Engineer: The target is a phasin family protein from Rhodospirillales, and the site is a mostly helical surface with adjoining loops. The binder is a 90-residue minibinder.

Target sequence: MPDVKAKKALRDGLYKCFEEMVQKAMMPDIPIPQRQALLNRSQELRAQWVELEAARFNNAAAGLSAAQTRILDSVTDLRQATNDLEDAVKIAEKATKVFGLLDKLLKKAAKFAAPVI

Starting binder: MKRQKLSRKFIFESVIEAIRLVIDRQGMYSPASVREFRSVVKAGKNLDDPKNIRKIKKYLRKLLKKVPDDPENKRNRKILKMAIELLDEL

Predicted complex (target, then binder):
Amino acid sequence: MPDVKAKKALRDGLYKCFEEMVQKAMMPDIPIPQRQALLNRSQELRAQWVELEAARFNNAAAGLSAAQTRILDSVTDLRQATNDLEDAVKIAEKATKVFGLLDKLLKKAAKFAAPVI
Amino acid sequence: MKRQKLSRKFIFESVIEAIRLVIDRQGMYSPASVREFRSVVKAGKNLDDPKNIRKIKKYLRKLLKKVPDDPENKRNRKILKMAIELLDEL
Repeated sequence: MPDVKAKKALRDGLYKCFEEMVQKAMMPDIPIPQRQALLNRSQELRAQWVELEAARFNNAAAGLSAAQTRILDSVTDLRQATNDLEDAVKIAEKATKVFGLLDKLLKKAAKFAAPVI
Repeated sequence: MKRQKLSRKFIFESVIEAIRLVIDRQGMYSPASVREFRSVVKAGKNLDDPKNIRKIKKYLRKLLKKVPDDPENKRNRKILKMAIELLDEL
């Protein structure tokens, strides 16, 4: 079984990676195409981070499993919109769906005395 | 501004990504927090209107006050400040 400390370290490391990419995308000395690539890459890594966050509740209850699936599907849609070059407003609107699903997941986890992972 | 040309789209996309970093770290997924984020997204639909730029800046400053001033959040706070500076280019 995966080590709880190793999974936390992976989640923390992944967050730091996409955090750094967002910061670099805002630096004026980096050419615009590279800044855009950094933003796109950060969204890909954030999607993986959301998957890890959803998965740490995987063992709690069957209802959490369904919420995880809906989150993963919505993250896939968000990544596709980014790859399809949809405008930033449309991408942000799709992100609000992911946030709402994460809120529902966290509320369900609270009902089951969320596992310490 | 010309060749450096950060488009309105790129600036707003960068600002949105900065906000998402904070939302994800702080767990700001409540309906009230989502409504605030949605209001910012709506303001981004027309960045030619300076009222919308001011609304987004106000939201970013509000986030900056909510993010703890400690070493673990240092980069998030810097990114929020950089996002505010990017909006000053509009």

How do they meet?

Analyst: Binder helix 1 runs from target R35 and Q36 across V22 to Y15 and W49, while helix 4 lies against target E19, Q23 and M26. Every structure and outcome here is computed, and none is measured. Each variant is compared with its parent, the best design up to that point.

Engineer: Which direction does binding move with L21->F and R38->Q in the binder?

Analyst: Sharply downward, by prediction. L21 nestles among target Y15, F18, E19 and V22, whereas R38 has no lasting contact. The variant yields no reliable bound arrangement. A phenyl ring may be too bulky for that spot, though the two substitutions aren't separated.

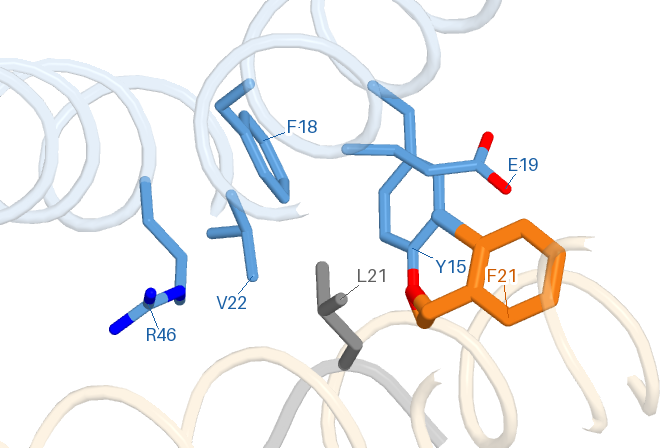
L21->F beside target Y15, F18, E19 and V22, with the old side chain gray, the new one orange and target residues blue. These views use one predicted model apiece and draw its polar contacts as dashes; some don't hold up in repeat predictions, and the text doesn't count them.

Engineer: Say whether A18->Y, R38->K and L86->F together raise binding.

Analyst: They don't; predicted binding falls steeply. A18 only grazes target V22 and M26, L86 rests on M26, and R38 makes no steady contact. No convincing complex emerges. Two added rings could crowd target M26, but that is an inference.

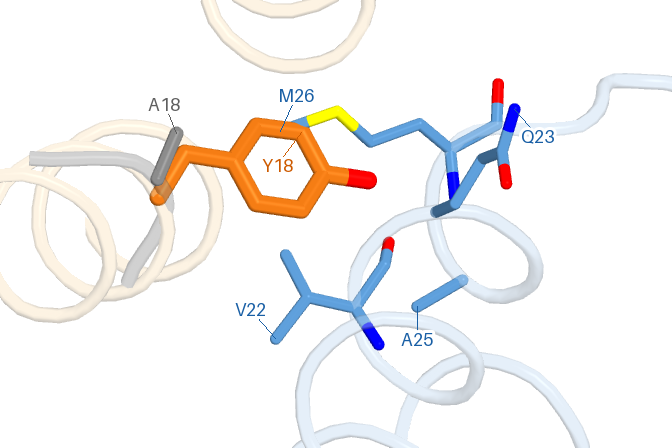
A18->Y overlaid on the parent's pose, near target V22, Q23, A25 and M26.

Engineer: Is binding worse or better with E13->F?

Analyst: Much worse, as modelled. E13 hydrogen-bonds to target Q36, which a phenylalanine side chain cannot do, and the variant has no dependable placement. Lost polarity, added bulk or both could be responsible.

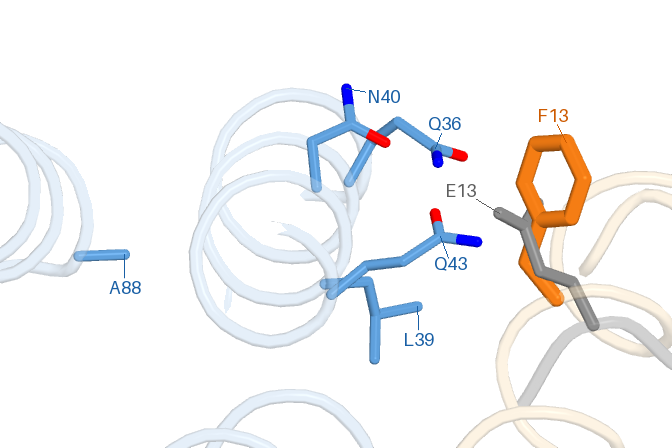
E13->F with target Q36, L39, N40 and Q43.

Engineer: How does the E13->M variant compare with the parent in affinity?

Analyst: It is predicted to fall short. M13 gives up the hydrogen bond to target Q36 and leans on target A88 instead. Even a flexible hydrophobic side chain does poorly, suggesting that this position needs a polar group.

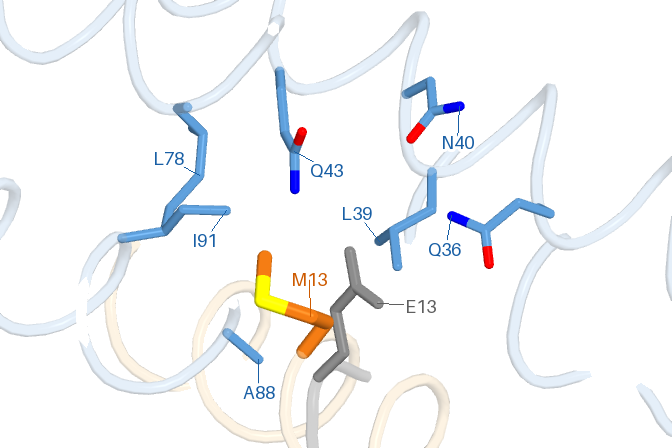
E13->M with target Q36, N40, Q43 and A88.

Engineer: Which way does binding go with E13->Q?

Analyst: Nowhere; the prediction stays about flat. Q13 keeps the hydrogen bond to target Q36, adds one to N40 and touches L39, while binder R25 gains a salt bridge to target E19. The negative charge seems dispensable, but extra contacts bring no clear gain. The starting design remains the parent.

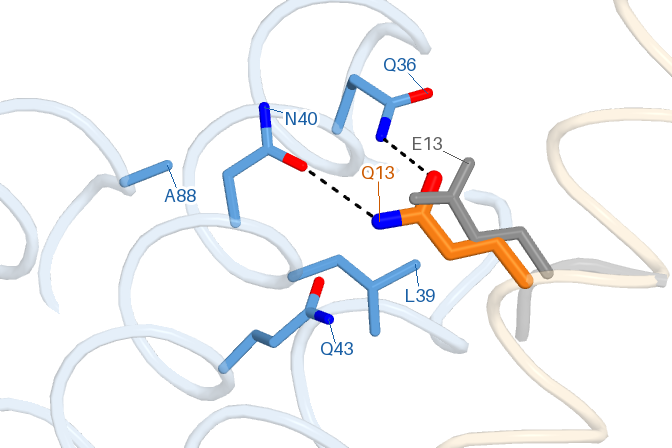
E13->Q with target Q36, L39 and N40.

Engineer: Do F10->V and V34->T raise binding?

Analyst: No, they lower computed binding greatly. F10 covers target R35, Q36 and L39, which the shorter valine hardly reaches. Binder L6, E17 and I79 also lose their packing against target I32, L39 and M26, respectively. Position 34 has no steady contact either way, so shrinking residue 10 is the likelier cause.

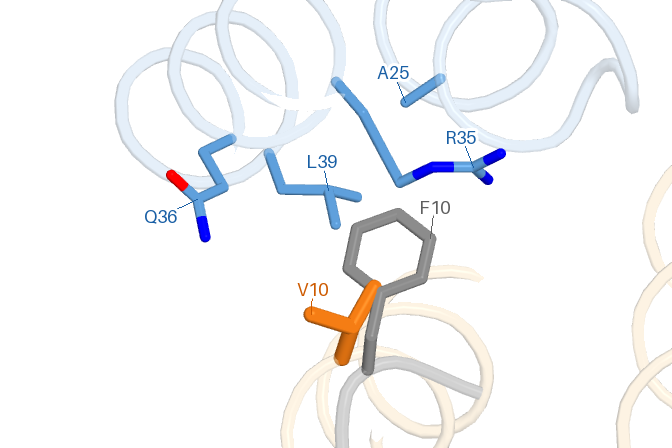
F10->V with target R35, Q36 and L39.

Engineer: Is binding worse or better with E17->L and M82->W?

Analyst: Far worse, in the prediction. E17 lies against target V22 and L39, hydrogen-bonds to Q43 and forms a salt bridge with R46. Binder M82 sits on target M26 and M27. The variant finds no trustworthy pose. Leucine cannot make those polar bonds and tryptophan adds bulk, so either might be responsible.

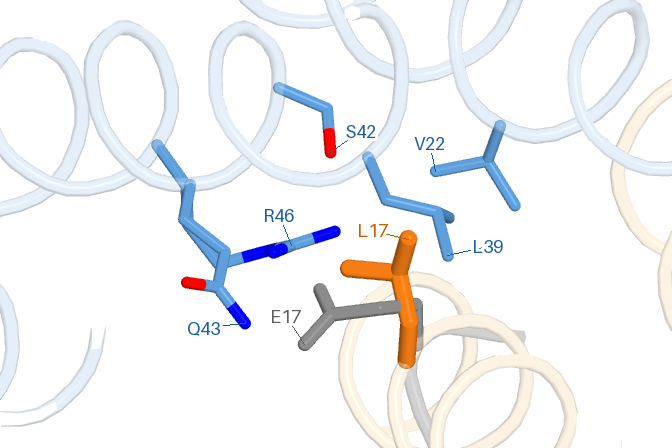
E17->L overlaid on the parent's pose, near target V22, L39, Q43 and R46.

Engineer: I would like to know how I16->L with R25->E compares with the parent.

Analyst: Its expected affinity falls far short. I16 has no regular target partner, while R25 lies against target Y15. The variant cannot be placed with confidence. Reversing the charge near target E19 may cause repulsion, though an effect of L16 on the binder's fold is also possible.

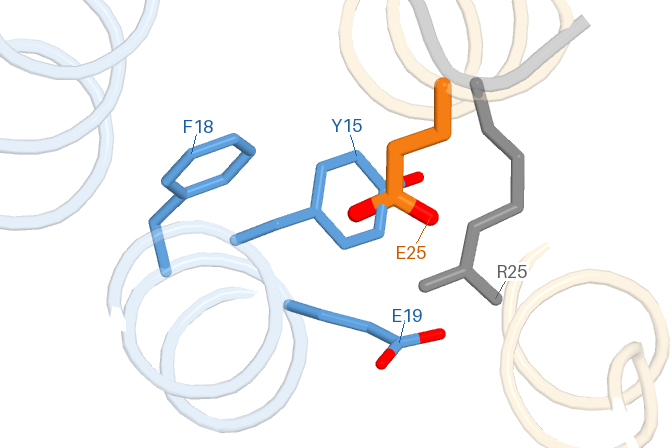
R25->E overlaid on the parent's pose, near target Y15, F18 and E19.

Engineer: Which direction does binding move with E13->Q and L21->I?

Analyst: Upward, by prediction, and this variant becomes the parent. I21 keeps leucine's contacts with target Y15, F18, E19 and V22, including the backbone hydrogen bond to Y15. Q13 bonds to target Q36, N40 and Q43; its amide can both donate and accept, which suits those amide partners. Binder E17 gains contacts with target S42 and R46, and binder I79 with target V22. Since E13->Q alone is flat, isoleucine's branched shape probably contributes, perhaps in concert with Q13.

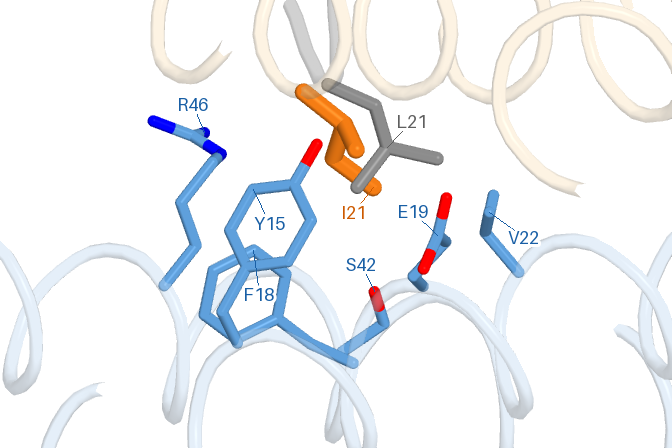
L21->I with target Y15, F18, E19 and V22.

Engineer: Say whether R25->K raises binding.

Analyst: It does, as modelled, and K25 is carried forward. Lysine keeps the positive charge and rests against target Y15 just as arginine does, while binder L6 loses its packing on target R35. These contacts don't explain the gain.

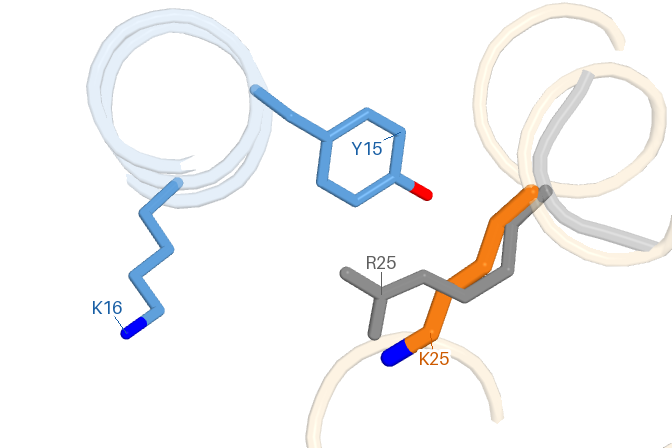
R25->K with target Y15 and K16.

Engineer: Is binding worse or better with F10->M, S14->L and I79->L?

Analyst: Much worse, computationally. M10 holds target R35 and Q36 but loses L39. L14 reaches target A25 and L39 in addition to serine's partner M26, and L79 keeps target V22, Q23 and M26. Hydrogen bonds disappear between binder Q13 and target Q36, and between binder E17 and the backbone of target Q43. The larger residue 14 may displace helix 1, but no substitution is isolated.

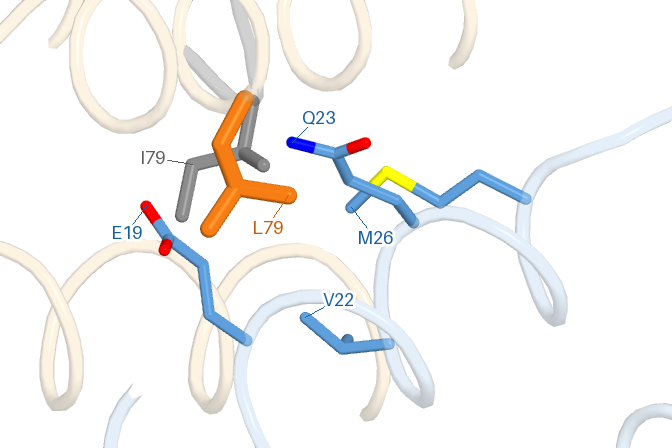
I79->L near target V22, Q23 and M26, with the parent overlaid on the variant's pose.

Engineer: How does a variant with F10->M, R20->K and R75->M compare with the parent?

Analyst: It outperforms the parent in predicted affinity, and all three are kept. M10 again touches target R35 and Q36 without L39. K20, like arginine, sits against the similarly charged target R46. M75 stays on target E19 and Q23 but gives up a salt bridge to E20 and a hydrogen bond to Q23.

Elsewhere, binder L6 regains target R35 and binder I79 gains target E19, while binder E17 loses hydrogen bonds to target S42 and Q43. The contacts offer no clear explanation, and no single substitution earns the credit. Methionine is tolerable at 10 here, which casts suspicion on S14->L or I79->L in the previous variant.

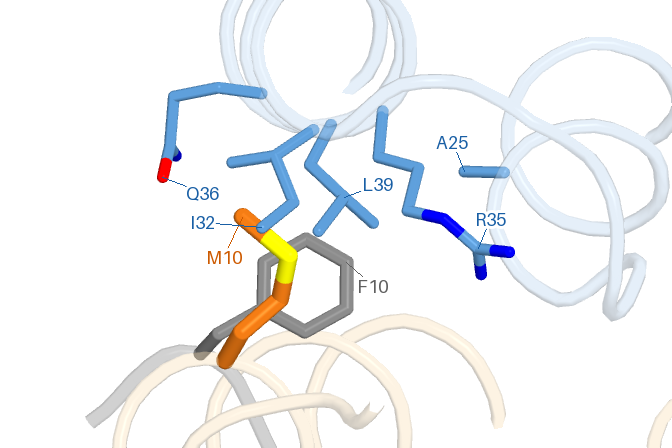
F10->M with target I32, R35, Q36 and L39.

Engineer: Which way does binding go with M82->E?

Analyst: It stays roughly level in the prediction, so the parent keeps M82. Methionine touches target Q23, M26 and M27; glutamate retains M26 and hydrogen-bonds to Q23. Binder S14 and I79 lose contact with target M26 and E19, respectively. The new bond may offset the lost packing.

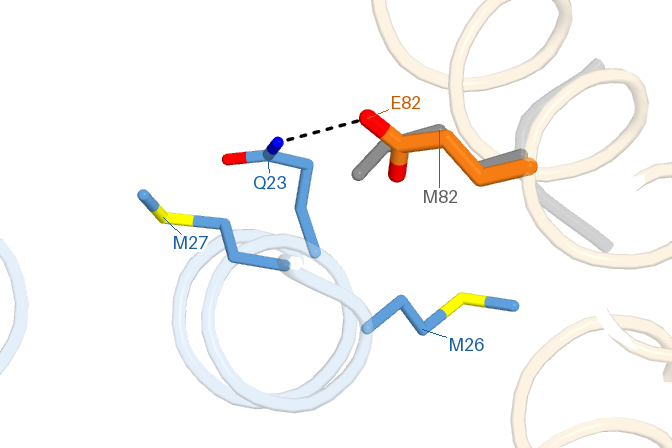
M82->E with target Q23, M26 and M27.

Engineer: Do L6->F, I21->T and N76->K raise binding?

Analyst: They don't; modelled binding drops heavily. F6 adds target M26 to its R35 contact, while T21 loses target V22. K76 trades hydrogen bonds to target Y15 and E19 for packing on Y15 and a salt bridge with E19. Binder E17 gains a salt bridge to target R46 but leaves V22, and binder D24 leaves target W49. A smaller, polar residue at 21 or the lost bonds at 76 could outweigh the additions.

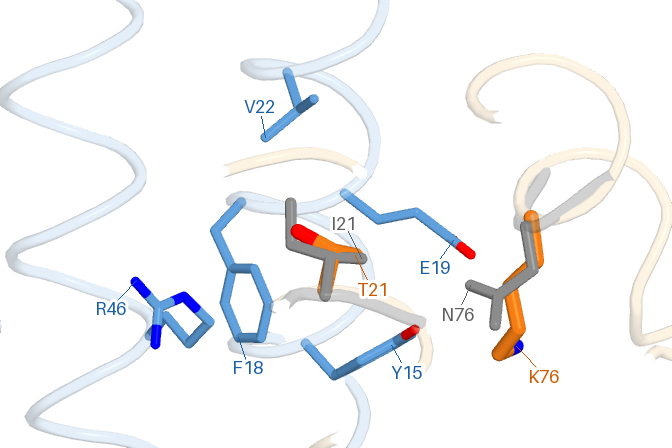
I21->T and N76->K near target Y15, F18, E19 and V22, with the parent overlaid on the variant's pose.

Engineer: Is binding worse or better with N76->Q?

Analyst: Far worse, by prediction. N76 hydrogen-bonds to both target Y15 and E19, but Q76 keeps only Y15. Binder S14 and M82 also lose target M26 and Q23, respectively. The amide is the same, so one extra methylene apparently spoils the geometry needed to reach both partners.

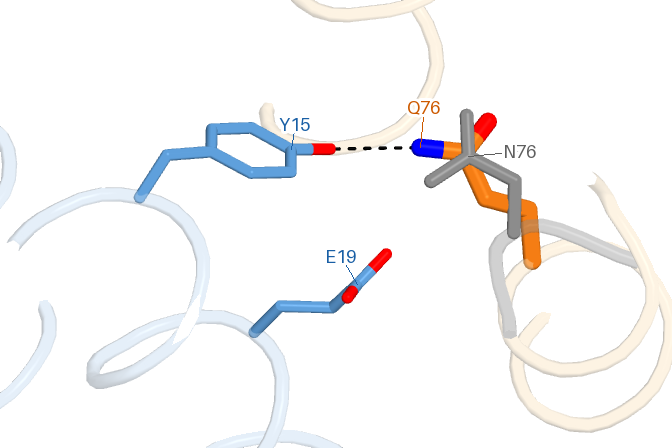
N76->Q with target Y15 and E19.

Engineer: How does affinity with R3->E, E17->I and K78->N compare with the parent's?

Analyst: It is expected to be far lower. Position 3 loses its faint touch on target P28 and D29. I17 keeps target V22 and Q43 and adds L39. N78 scarcely reaches target Q23, where lysine packs, and binder M82 loses that residue too. Removing the acid near target R46 or uncovering Q23 could be costly, but their shares are unknown.

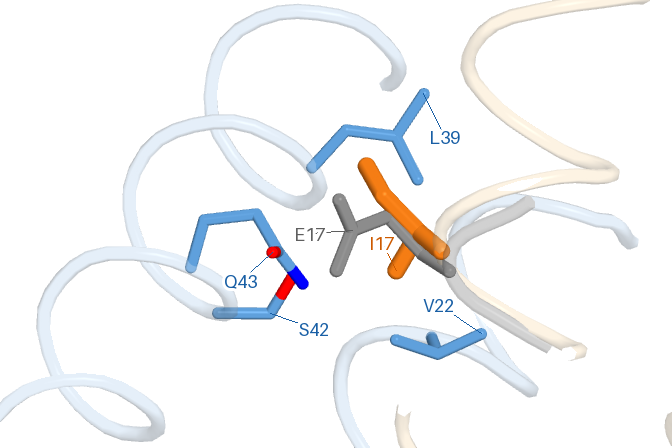
E17->I with target V22, L39, S42 and Q43.

Engineer: Which direction does binding move with Q4->S?

Analyst: Downward, as computed. Q4, in a binder loop, lies against target I32 and hydrogen-bonds to its backbone. Serine does neither, presumably being too short. Binder L6 also loses target R35, and binder Q13 its bonds to target Q36 and N40, so Q4 may steady this end of the interface.

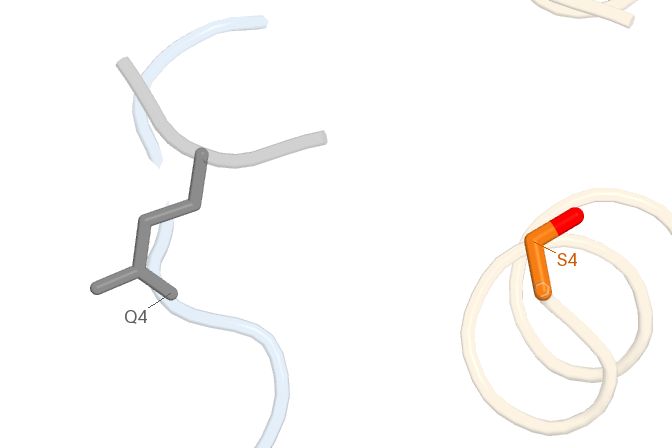
Q4->S with the parent overlaid on the variant's pose and no target residue near enough to draw.

Engineer: Say whether M1->L raises binding.

Analyst: It doesn't; predicted binding is essentially flat, and the parent stays. The terminal M1 merely brushes target D29, and leucine makes no lasting contact, so there seems little to lose. Binder E17 slips off target V22 without evident cost.

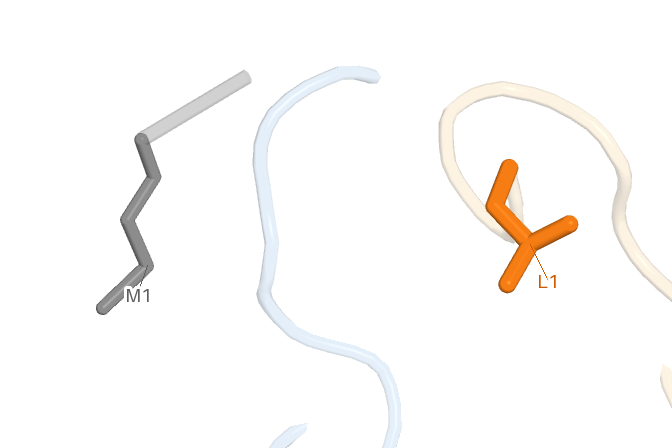
M1->L with the parent overlaid on the variant's pose and no target residue near enough to draw.

Engineer: Which design is best overall?

Analyst: The one carrying F10->M, E13->Q, R20->K, L21->I, R25->K and R75->M. It is predicted to bind far better than the start, with a confidently modelled interface.

Its sequence: MKRQKLSRKMIFQSVIEAIKIVIDKQGMYSPASVREFRSVVKAGKNLDDPKNIRKIKKYLRKLLKKVPDDPENKMNRKILKMAIELLDEL

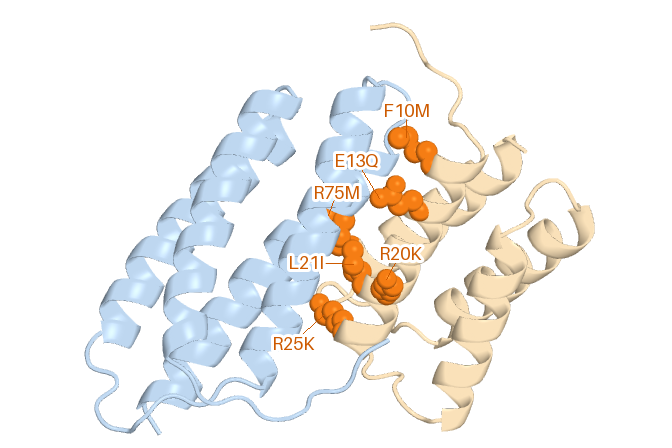
The whole final complex, with the target pale blue, the binder pale orange and side chains that differ from the start as orange spheres.

Engineer: What does this target want from a binder?

Analyst: On binder helix 1, the predictions favor a branched aliphatic residue at 21, preferably isoleucine, against target Y15, F18, E19 and V22. They favor a hydrogen-bonding side chain at 13 facing target Q36, a long hydrophobic one at 10 over target R35 and Q36, and lysine at 25 beside target Y15. Glutamate at 17 looks worth keeping, though it is only ever replaced alongside other substitutions.

On helix 4, they favor asparagine at 76 to link target Y15 and E19, with I79 and L86 covering target M26. In the opening loop, they favor glutamine at 4 reaching target I32. Binder positions 1 and 82 tolerate the substitutions tried.

They disfavor hydrophobic residues at 13, a longer side chain at 76 and a shorter one at 4. Less certainly, because the substitutions come in groups, they also disfavor valine at 10, phenylalanine or threonine at 21, an acid at 25, and added bulk around target M26.